The target is a DinB family protein from a Chloroflexota bacterium.

Target sequence: MPYDEPADLIASAEATIDTIALLLGDISEEVGDTPGAWSIAQILNHLLDTERRYFARVRRLRTESQPQMKVMPDADVTRLTALQAWKLFYKLRQRHIRLLRSLKPGEWRRSGTLSPIGKVTIAGIIRHMSAHDAAHTAQIARRLSGRPG

Starting nanobody, numbered sequentially along the chain: QVQLQQSGGGLVQAGGSLRLSCAASGRIDDIFEVGWFRQAPGKEREFVGGIYLLADITTYADSVRGRFTISRDDAKATVYLQMNSLKPEDTAVYYCATLLPSTEGTGRGGFGIWGQGTQVTVSS

Here is the predicted structure of the unmutated complex.
């Protein structure tokens, strides 16, 4: 099985910020008019909402003995402009990275359940977060190039 | 644990102003957003506006944009709703609420801690 070191997981979480910052450098907020496809604002509002939930799961896994958590359905509530959602995501991810850097090596294996997925660890949550980041980063890139998602 | 104590409110003539306060206590560093909601008699509770504390980003419902302003005082752990140019249709019970990072819900369904409510009555 692949083995991810804590430093590699943290580096992946940092890379998301760098990649999105590069992609958004000169964007117009009106990109992504394709019917049925998420706009840049919708993608970034979604990333902000999921970041809050990933952060919450890591905190519970660190502080509680085997917490019982649930995957809740997403709600498509886009309330912020792309740039506002990006600014908040950036600040929350920085707080999240500080939390991850504060973890002792053994804490990365702290576990609980995430229904309906099953047993999860902090390392597993961050690995899943990184895959989710990559999917939506690619989605942003496709919108900026004019390609369908 | 986070607790919210509201103050302000009362009776005011149309065109007047009021300021509502929402003072937070407990684990206030965990608060992600403070939202204001209102419920008029016979109507469902509706979002009025909110502030994202990480970046002082505010949002407002269309019905109050330009008339209501949300601000904060970090030293007092308090969020304010300044309501100007009040209309009779602004009459409602107003609530502040928090969205914590640890809340499982999303959007407005994620507000889990609520103040006690404050009556605002706007007479013609």
């Amino acid at each position: 099985m692949p083995y991810d070191e804590p430093a590699d997981l943290i580096a992946s979480a940092e890379a998301t910020i760098d990649t999105i910052a590069l992609l958004l450098g000169d964007i117009s907020e009106e990109v992504g008019d394709t019917p049925g496809a998420w706009s840049i604002a919708q993608i970034l509002n979604h990333l902000l909402d999921t970041e809050r939930r990933y952060f919450a799961r890591v905190r519970r896994l660190r502080t509680e003995s085997q917490p019982q958590m649930k995957v809740m359905p997403d709600a498509d509530v886009t309330r912020l402009t792309a740039l506002q959602a990006w600014k908040l995501f950036y600040k929350l991810r920085q707080r999240h990275i500080r939390l991850l850097r504060s973890l002792k090596p053994g804490e990365w294996r702290r576990s609980g359940t995430l229904s309906p997925i099953g047993k999860v660890t902090i390392a597993g949550i961050i690995r899943h977060m990184s895959a989710h980041d990559a999917a939506h980063t690619a989605q942003i890139a496709r919108r900026l190039s004019g390609r369908p998602g | 644990q986070v607790q919210l104590q509201q103050s302000g409110g009362g009776l005011v003539q149309a065109g007047g102003s009021l300021r509502l306060s929402c003072a937070a206590s407990g684990r206030i560093d965990d608060i992600f957003e403070v939202g204001w909601f209102r419920q008029a008699p016979g109507k469902e509770r509706e979002f009025v506006g909110g502030i994202y504390l990480l970046a002082d980003i505010t949002t407002y419902a269309d019905s109050v944009r330009g008339r209501f302003t949300i601000s904060r005082d970090d030293a007092k752990a308090t969020v304010y709703l300044q309501m100007n140019s009040l209309k009779p249709e602004d009459t409602a019970v107003y609530y502040c609420a928090t969205l914590l990072p640890s809340t499982e819900g999303t959007g407005r369904g994620g507000f889990g801690i609520w103040g006690q409510g404050t009556q605002v009555t706007v007479s013609s």

The structures and binding effects described here are plausible, but all are computed rather than measured.

## Candidate 1: L54W

The thing to know about L54W is that it is predicted to weaken the interaction with the target severely. In the starting nanobody, L54 of CDR2 rests against the target's helical residues K91 and L92. With tryptophan there, the model cannot settle on a binding pose, so there are no new contacts to explain the loss. The starting sequence remains the working design.

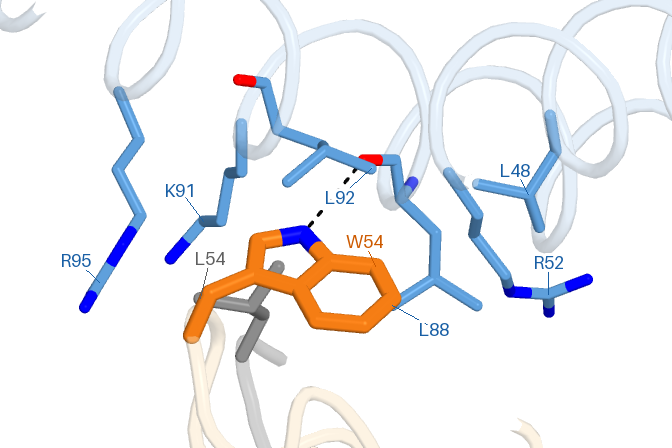
L54W near target L88, K91, L92 and R95, with the old side chain gray, the new one orange and target residues blue. Here and below, any dashes link polar atoms that lie close in one sampled model; the text follows the consensus of the predictions, so the two can differ.

## Candidate 2: T106K

If T106K goes ahead, the working design is expected to remain the better binder by far. T106, in CDR3, lies against target D74, but the lysine ends up near target R60 instead of pairing with that acid. Repulsion between the two positive charges probably contributes, and a new salt bridge from nanobody E33 to target R52 does not compensate. Threonine stays.

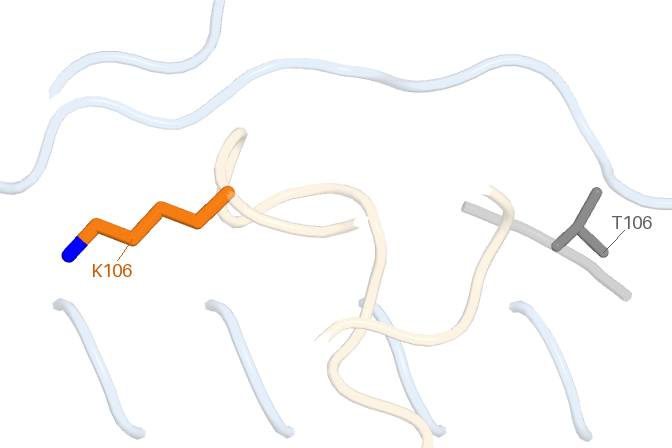
T106K, with the old binder laid onto the new pose and no target residue close enough to draw.

## Candidate 3: Y52K+L54E

If Y52K+L54E is made, binding is likely to be much poorer. Nanobody Y52 hydrogen-bonds to target R79 and leans on R79, L80 and L88, while L54 covers target K91 and L92. The variant has no reliable pose. Putting charges against those leucines, with the lysine also near an arginine, is plausibly costly, though the two CDR2 mutations cannot be judged separately. Both are dropped.

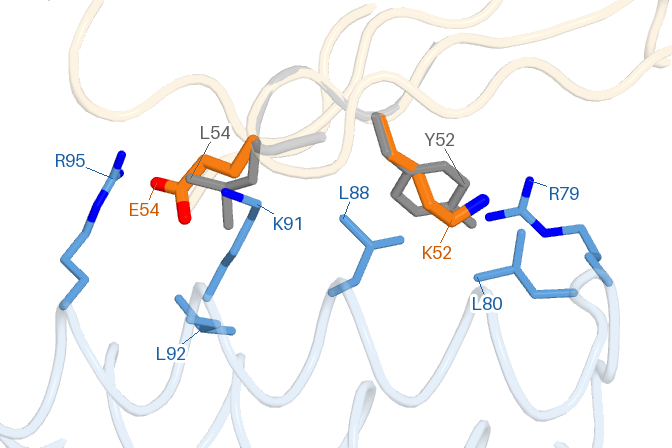
Y52K+L54E laid onto the earlier design's pose, near target R79, L80, L88, K91 and L92.

## Candidate 4: D30E

The D30E variant is predicted to bind about as well as the working design. D30, in CDR1, forms a salt bridge with target R59. Glutamate preserves it and, being a methylene longer, also lies along the arginine. Either acid seems able to reach this flexible partner, and the aspartate is retained.

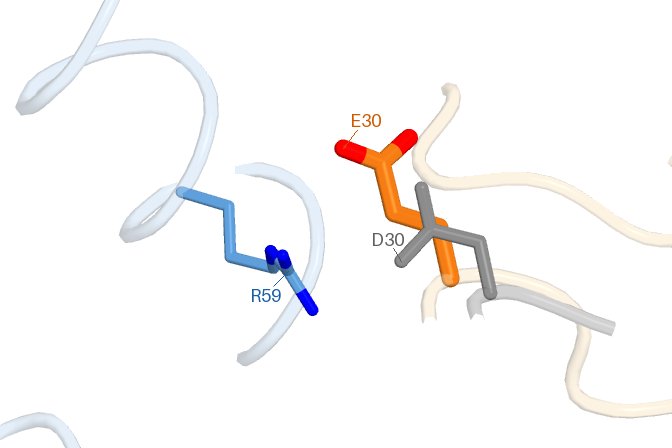
D30E beside target R59.

## Candidate 5: E33D+A55P

With E33D+A55P, the thing to know is that the predicted interaction becomes far weaker. Nanobody E33 makes a salt bridge to target R79, and A55 nestles against K87, L88 and K91 on a target helix. The variant cannot be placed with confidence. A shorter acid might fall short of the arginine, or proline might distort CDR2, but this pairing cannot tell us which, if either, is responsible. Neither is kept.

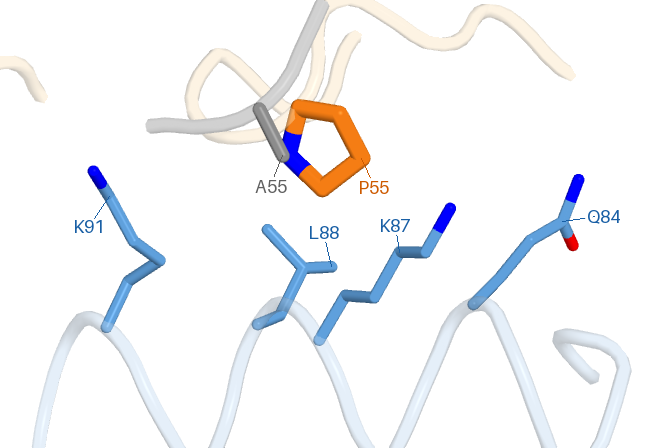
A55P, one of the two mutations, near target Q84, K87, L88 and K91.

## Candidate 6: P101A

If P101A goes ahead, the working design is predicted to be outperformed. The CDR3 proline only grazes target R52 and A56, whereas alanine sits against target F55. The backbone of neighboring L100 gains a hydrogen bond to target R52, and nanobody I57 picks up target K87. My inference is that removing the proline ring lets the loop settle more closely against the helix. P101A enters the working design.

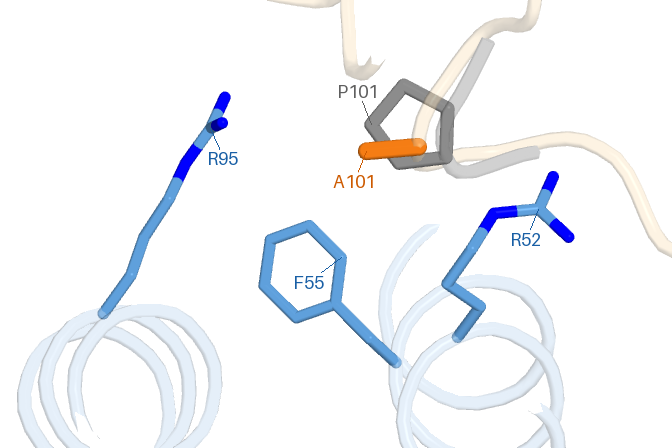
P101A with target R52, F55 and R95.

## Candidate 7: E33I

If E33I is made, binding is likely to be poorer. The glutamate's salt bridge to target R79 disappears, and isoleucine finds no lasting partner. Nanobody Y52 also loses its hydrogen bond to R79, and backbone hydrogen bonds from D29 to target R95 and from L100 to target R52 go too. New packing, including nanobody F47 against target T78 and F111 against target V77, is not enough. The glutamate appears to help hold a wider polar network together, and it stays.

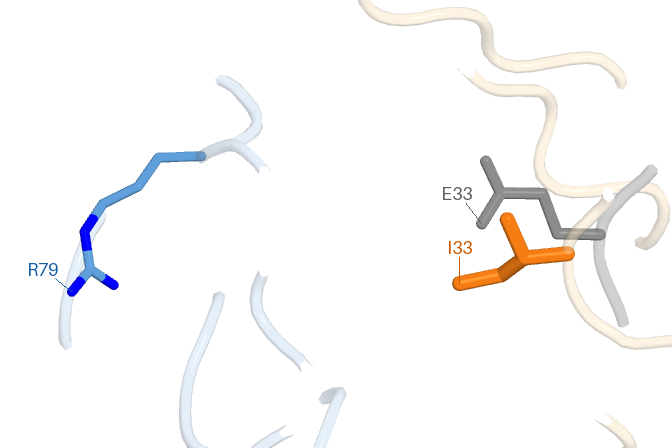
E33I beside target R79.

## Candidate 8: A55F

The A55F variant binds much worse in the prediction. Alanine fits against target K87, L88 and K91; phenylalanine instead meets K91, L92 and R95, farther along the helix, and the whole pose shifts. Nanobody L54 trades target L92 for R95, while the D30 salt bridge to target R59 and the D29 backbone hydrogen bond to R95 are lost. The original site probably has no room for the ring, so alanine is retained.

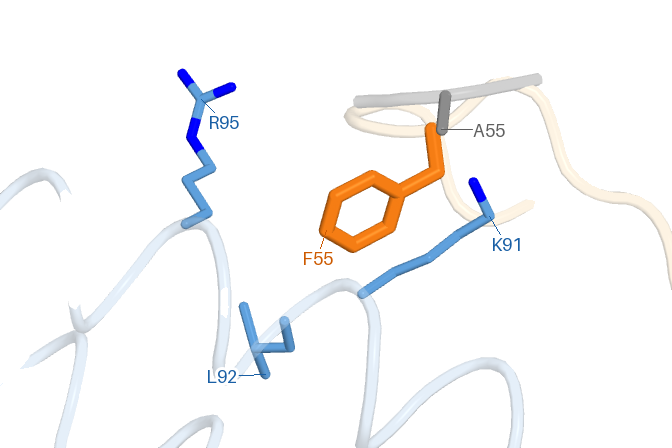
A55F near target K91, L92 and R95, with the old binder laid onto the new pose.

## Candidate 9: S102T

The main point about S102T is that it leaves the predicted interaction essentially alone. The CDR3 serine just brushes target A56 and R60. Threonine, with its extra methyl, rests against target R59, and nanobody T106 gains a hydrogen bond to the backbone of target A75. These additions bring no clear benefit, and the working design keeps serine.

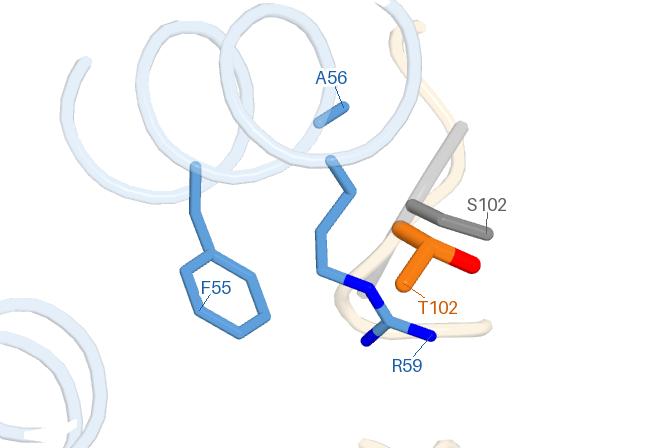
S102T with target F55, A56 and R59.

## Candidate 10: L54W

If L54W goes ahead now, with P101A in place, the working design is expected to be surpassed. Leucine reaches target K91 and L92, but the indole also spans L88 and R95. A broad ring suits this surface of leucines and long basic side chains, whose stems are nonpolar. Nanobody A55 gains a backbone hydrogen bond to target K91, F32 gains contact with target L92, and T59 with target L80. In exchange, D29 lets go of target R95, D30 of target R59 and A55 of target K87.

This same mutation fares very badly in candidate 1, and the only sequence difference is P101A. Perhaps a better seated CDR3 supports a pose that accommodates tryptophan, although the contacts do not establish that. L54W is carried forward.

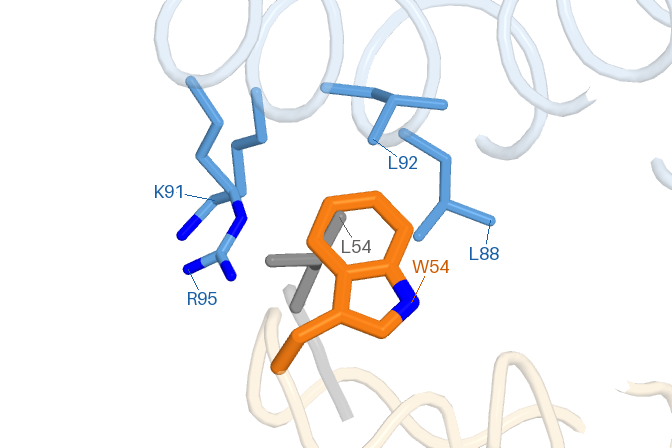
L54W with target L88, K91, L92 and R95.

## Candidate 11: A101Y+E104S

If A101Y+E104S is made, binding is likely to be better. In the working design, A101 hydrogen-bonds to target R52 through its backbone; tyrosine keeps that bond and lays its ring against target F55. Serine at nanobody position 104 gives up the glutamate's salt bridge to target R57 but stays in touch with target M72. Nanobody F32 also reaches target L48. Aromatic packing is an attractive explanation, but neither mutation is tested alone, so the credit belongs to the pair. Both join the working design.

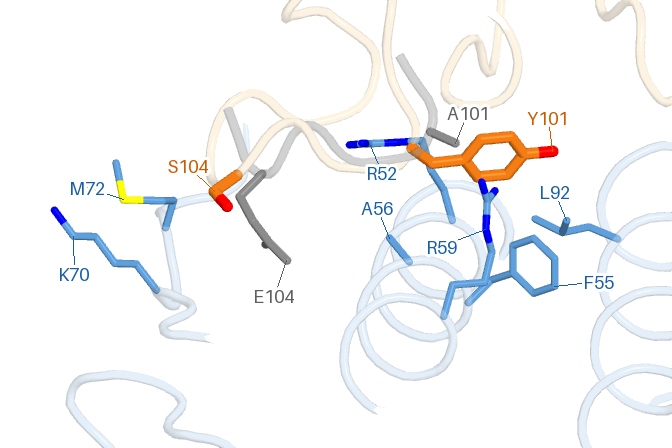
A101Y+E104S with target R52, F55, A56, R59 and M72.

## Candidate 12: T106F

The T106F variant is modelled to bind about as well as the working design. By now T106 has no persistent target partner, and phenylalanine reaches M72 in a target loop. An aromatic ring and methionine are chemically well matched, but the contact may be too peripheral to matter. The mutation is not kept.

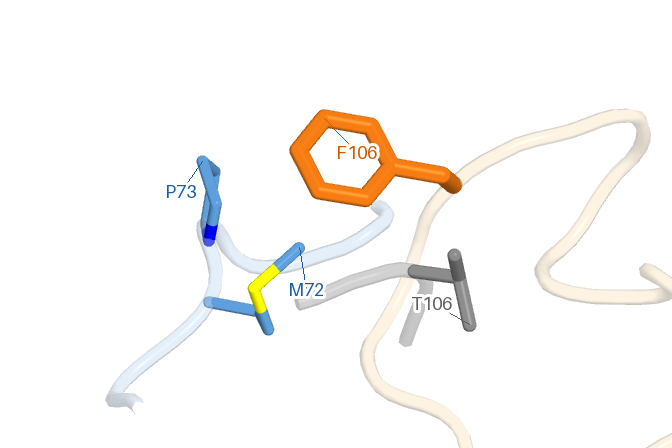
T106F beside target M72 and P73.

## Candidate 13: Y101R

What to know about Y101R is that it sharply weakens the predicted interaction. The tyrosine's contact with target F55 and its backbone hydrogen bond to target R52 give way to an arginine lying against target R59, with R95 also close. Nanobody F32 loses target L48, and a new backbone hydrogen bond from W54 to R95 does not rescue matters. Since this position accepts both alanine and tyrosine, positive charge among the target's arginines is the likely problem. Tyrosine stays.

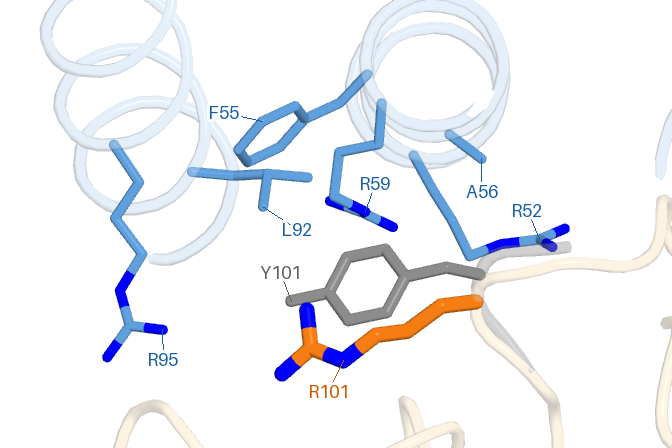
Y101R with target R52, F55, R59 and R95.

## Candidate 14: F32D+L99Y

If F32D+L99Y goes ahead, the working design is predicted to be much the better binder. F32, in CDR1, contacts target L48, R52 and L92; aspartate replaces all that with a salt bridge to R52. In CDR3, tyrosine lies against R52 as L99 does. The pose shifts, bringing nanobody E33 and Y52 onto that same arginine, while L100 and Y101 lose their backbone hydrogen bonds to it and I57 leaves target K91. Charge pairing seems a poor substitute for the original fit, though either mutation could drive the shift. Both are rejected.

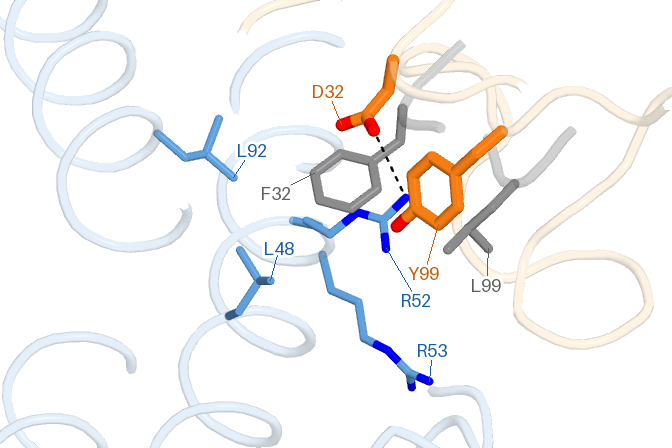
F32D+L99Y with target L48, R52, R53 and L92.

## Candidate 15: L100I

If L100I is made, binding is likely to be far poorer. Nanobody L100 engages target R52 through its backbone, which isoleucine could in principle do too, yet no dependable pose emerges. Branching next to the backbone may disturb the CDR3 conformation, but there are no contacts to confirm it. Leucine is retained.

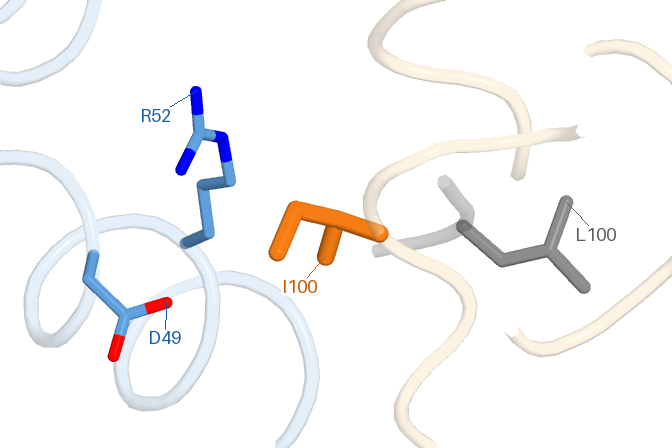
L100I near target D49 and R52.

## Candidate 16: S104R+R108N

The S104R+R108N variant is expected to bind about as well as the working design. Arginine at 104 loses the serine's contact with target M72 and finds no steady replacement, while position 108 has no regular partner before or after. Nanobody T106 gains contact with target P73, and T103 loses a backbone hydrogen bond to target R52. This stretch of CDR3 seems fairly tolerant, and neither mutation is adopted.

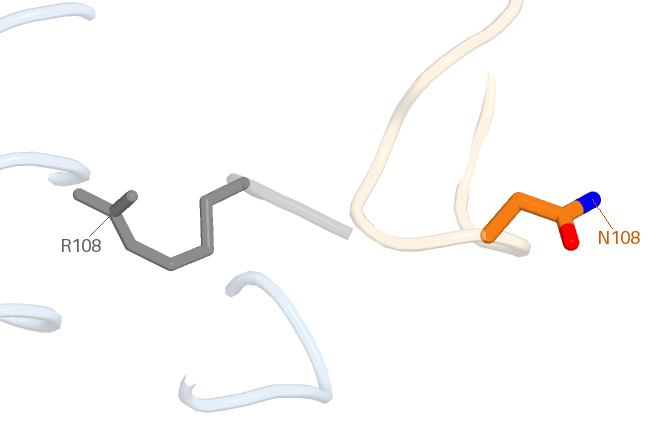
R108N, with the old binder laid onto the new pose and no target residue close enough to draw.

## The final design and the target's preferences

The best design overall is candidate 11, which carries L54W+P101Y+E104S relative to the start. It has a confidently modelled interface and is predicted to bind far better than the starting nanobody.

Final sequence: QVQLQQSGGGLVQAGGSLRLSCAASGRIDDIFEVGWFRQAPGKEREFVGGIYLWADITTYADSVRGRFTISRDDAKATVYLQMNSLKPEDTAVYYCATLLYSTSGTGRGGFGIWGQGTQVTVSS

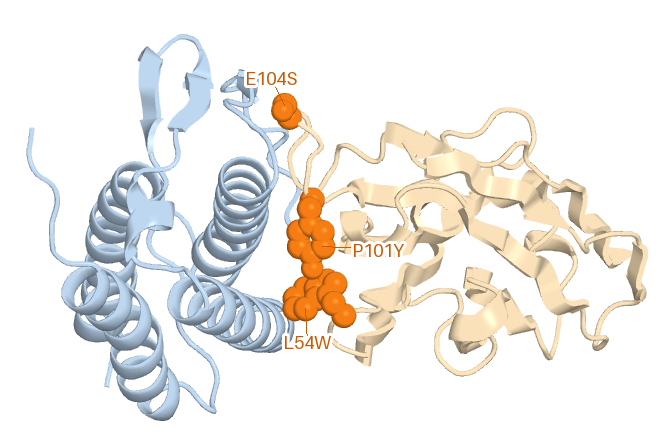
The final complex, with the target pale blue, the binder pale orange and side chains that differ from the start as orange spheres.

The predictions favor aromatic and nonpolar side chains over the target's helices. Nanobody F32 covers target L48, R52 and L92, and I57 lies along target K87, L88 and K91. W54 spans target L88, K91, L92 and R95, but is favored only once the proline at 101 is gone. Position 101 suits an uncharged residue facing target F55, tyrosine in the best design, and position 55 does best as alanine.

Two target arginines organize the polar contacts. R79 takes a salt bridge from nanobody E33 and a hydrogen bond from Y52, with framework F47 alongside. Target R52 rests against nanobody L99 and bonds to the backbone of L100, Y101 and T103, so preserving the shape of CDR3 looks important.

The predictions disfavor positive charge near target R59, R60 and R95, a bulky ring at nanobody position 55, a hydrophobic replacement for E33, and isoleucine at 100. Variants that put charges in place of F32, or of Y52 and L54, also do badly, though only combined mutations test this. Extra contacts from nanobody positions 30, 102 and 106 bring little predicted gain.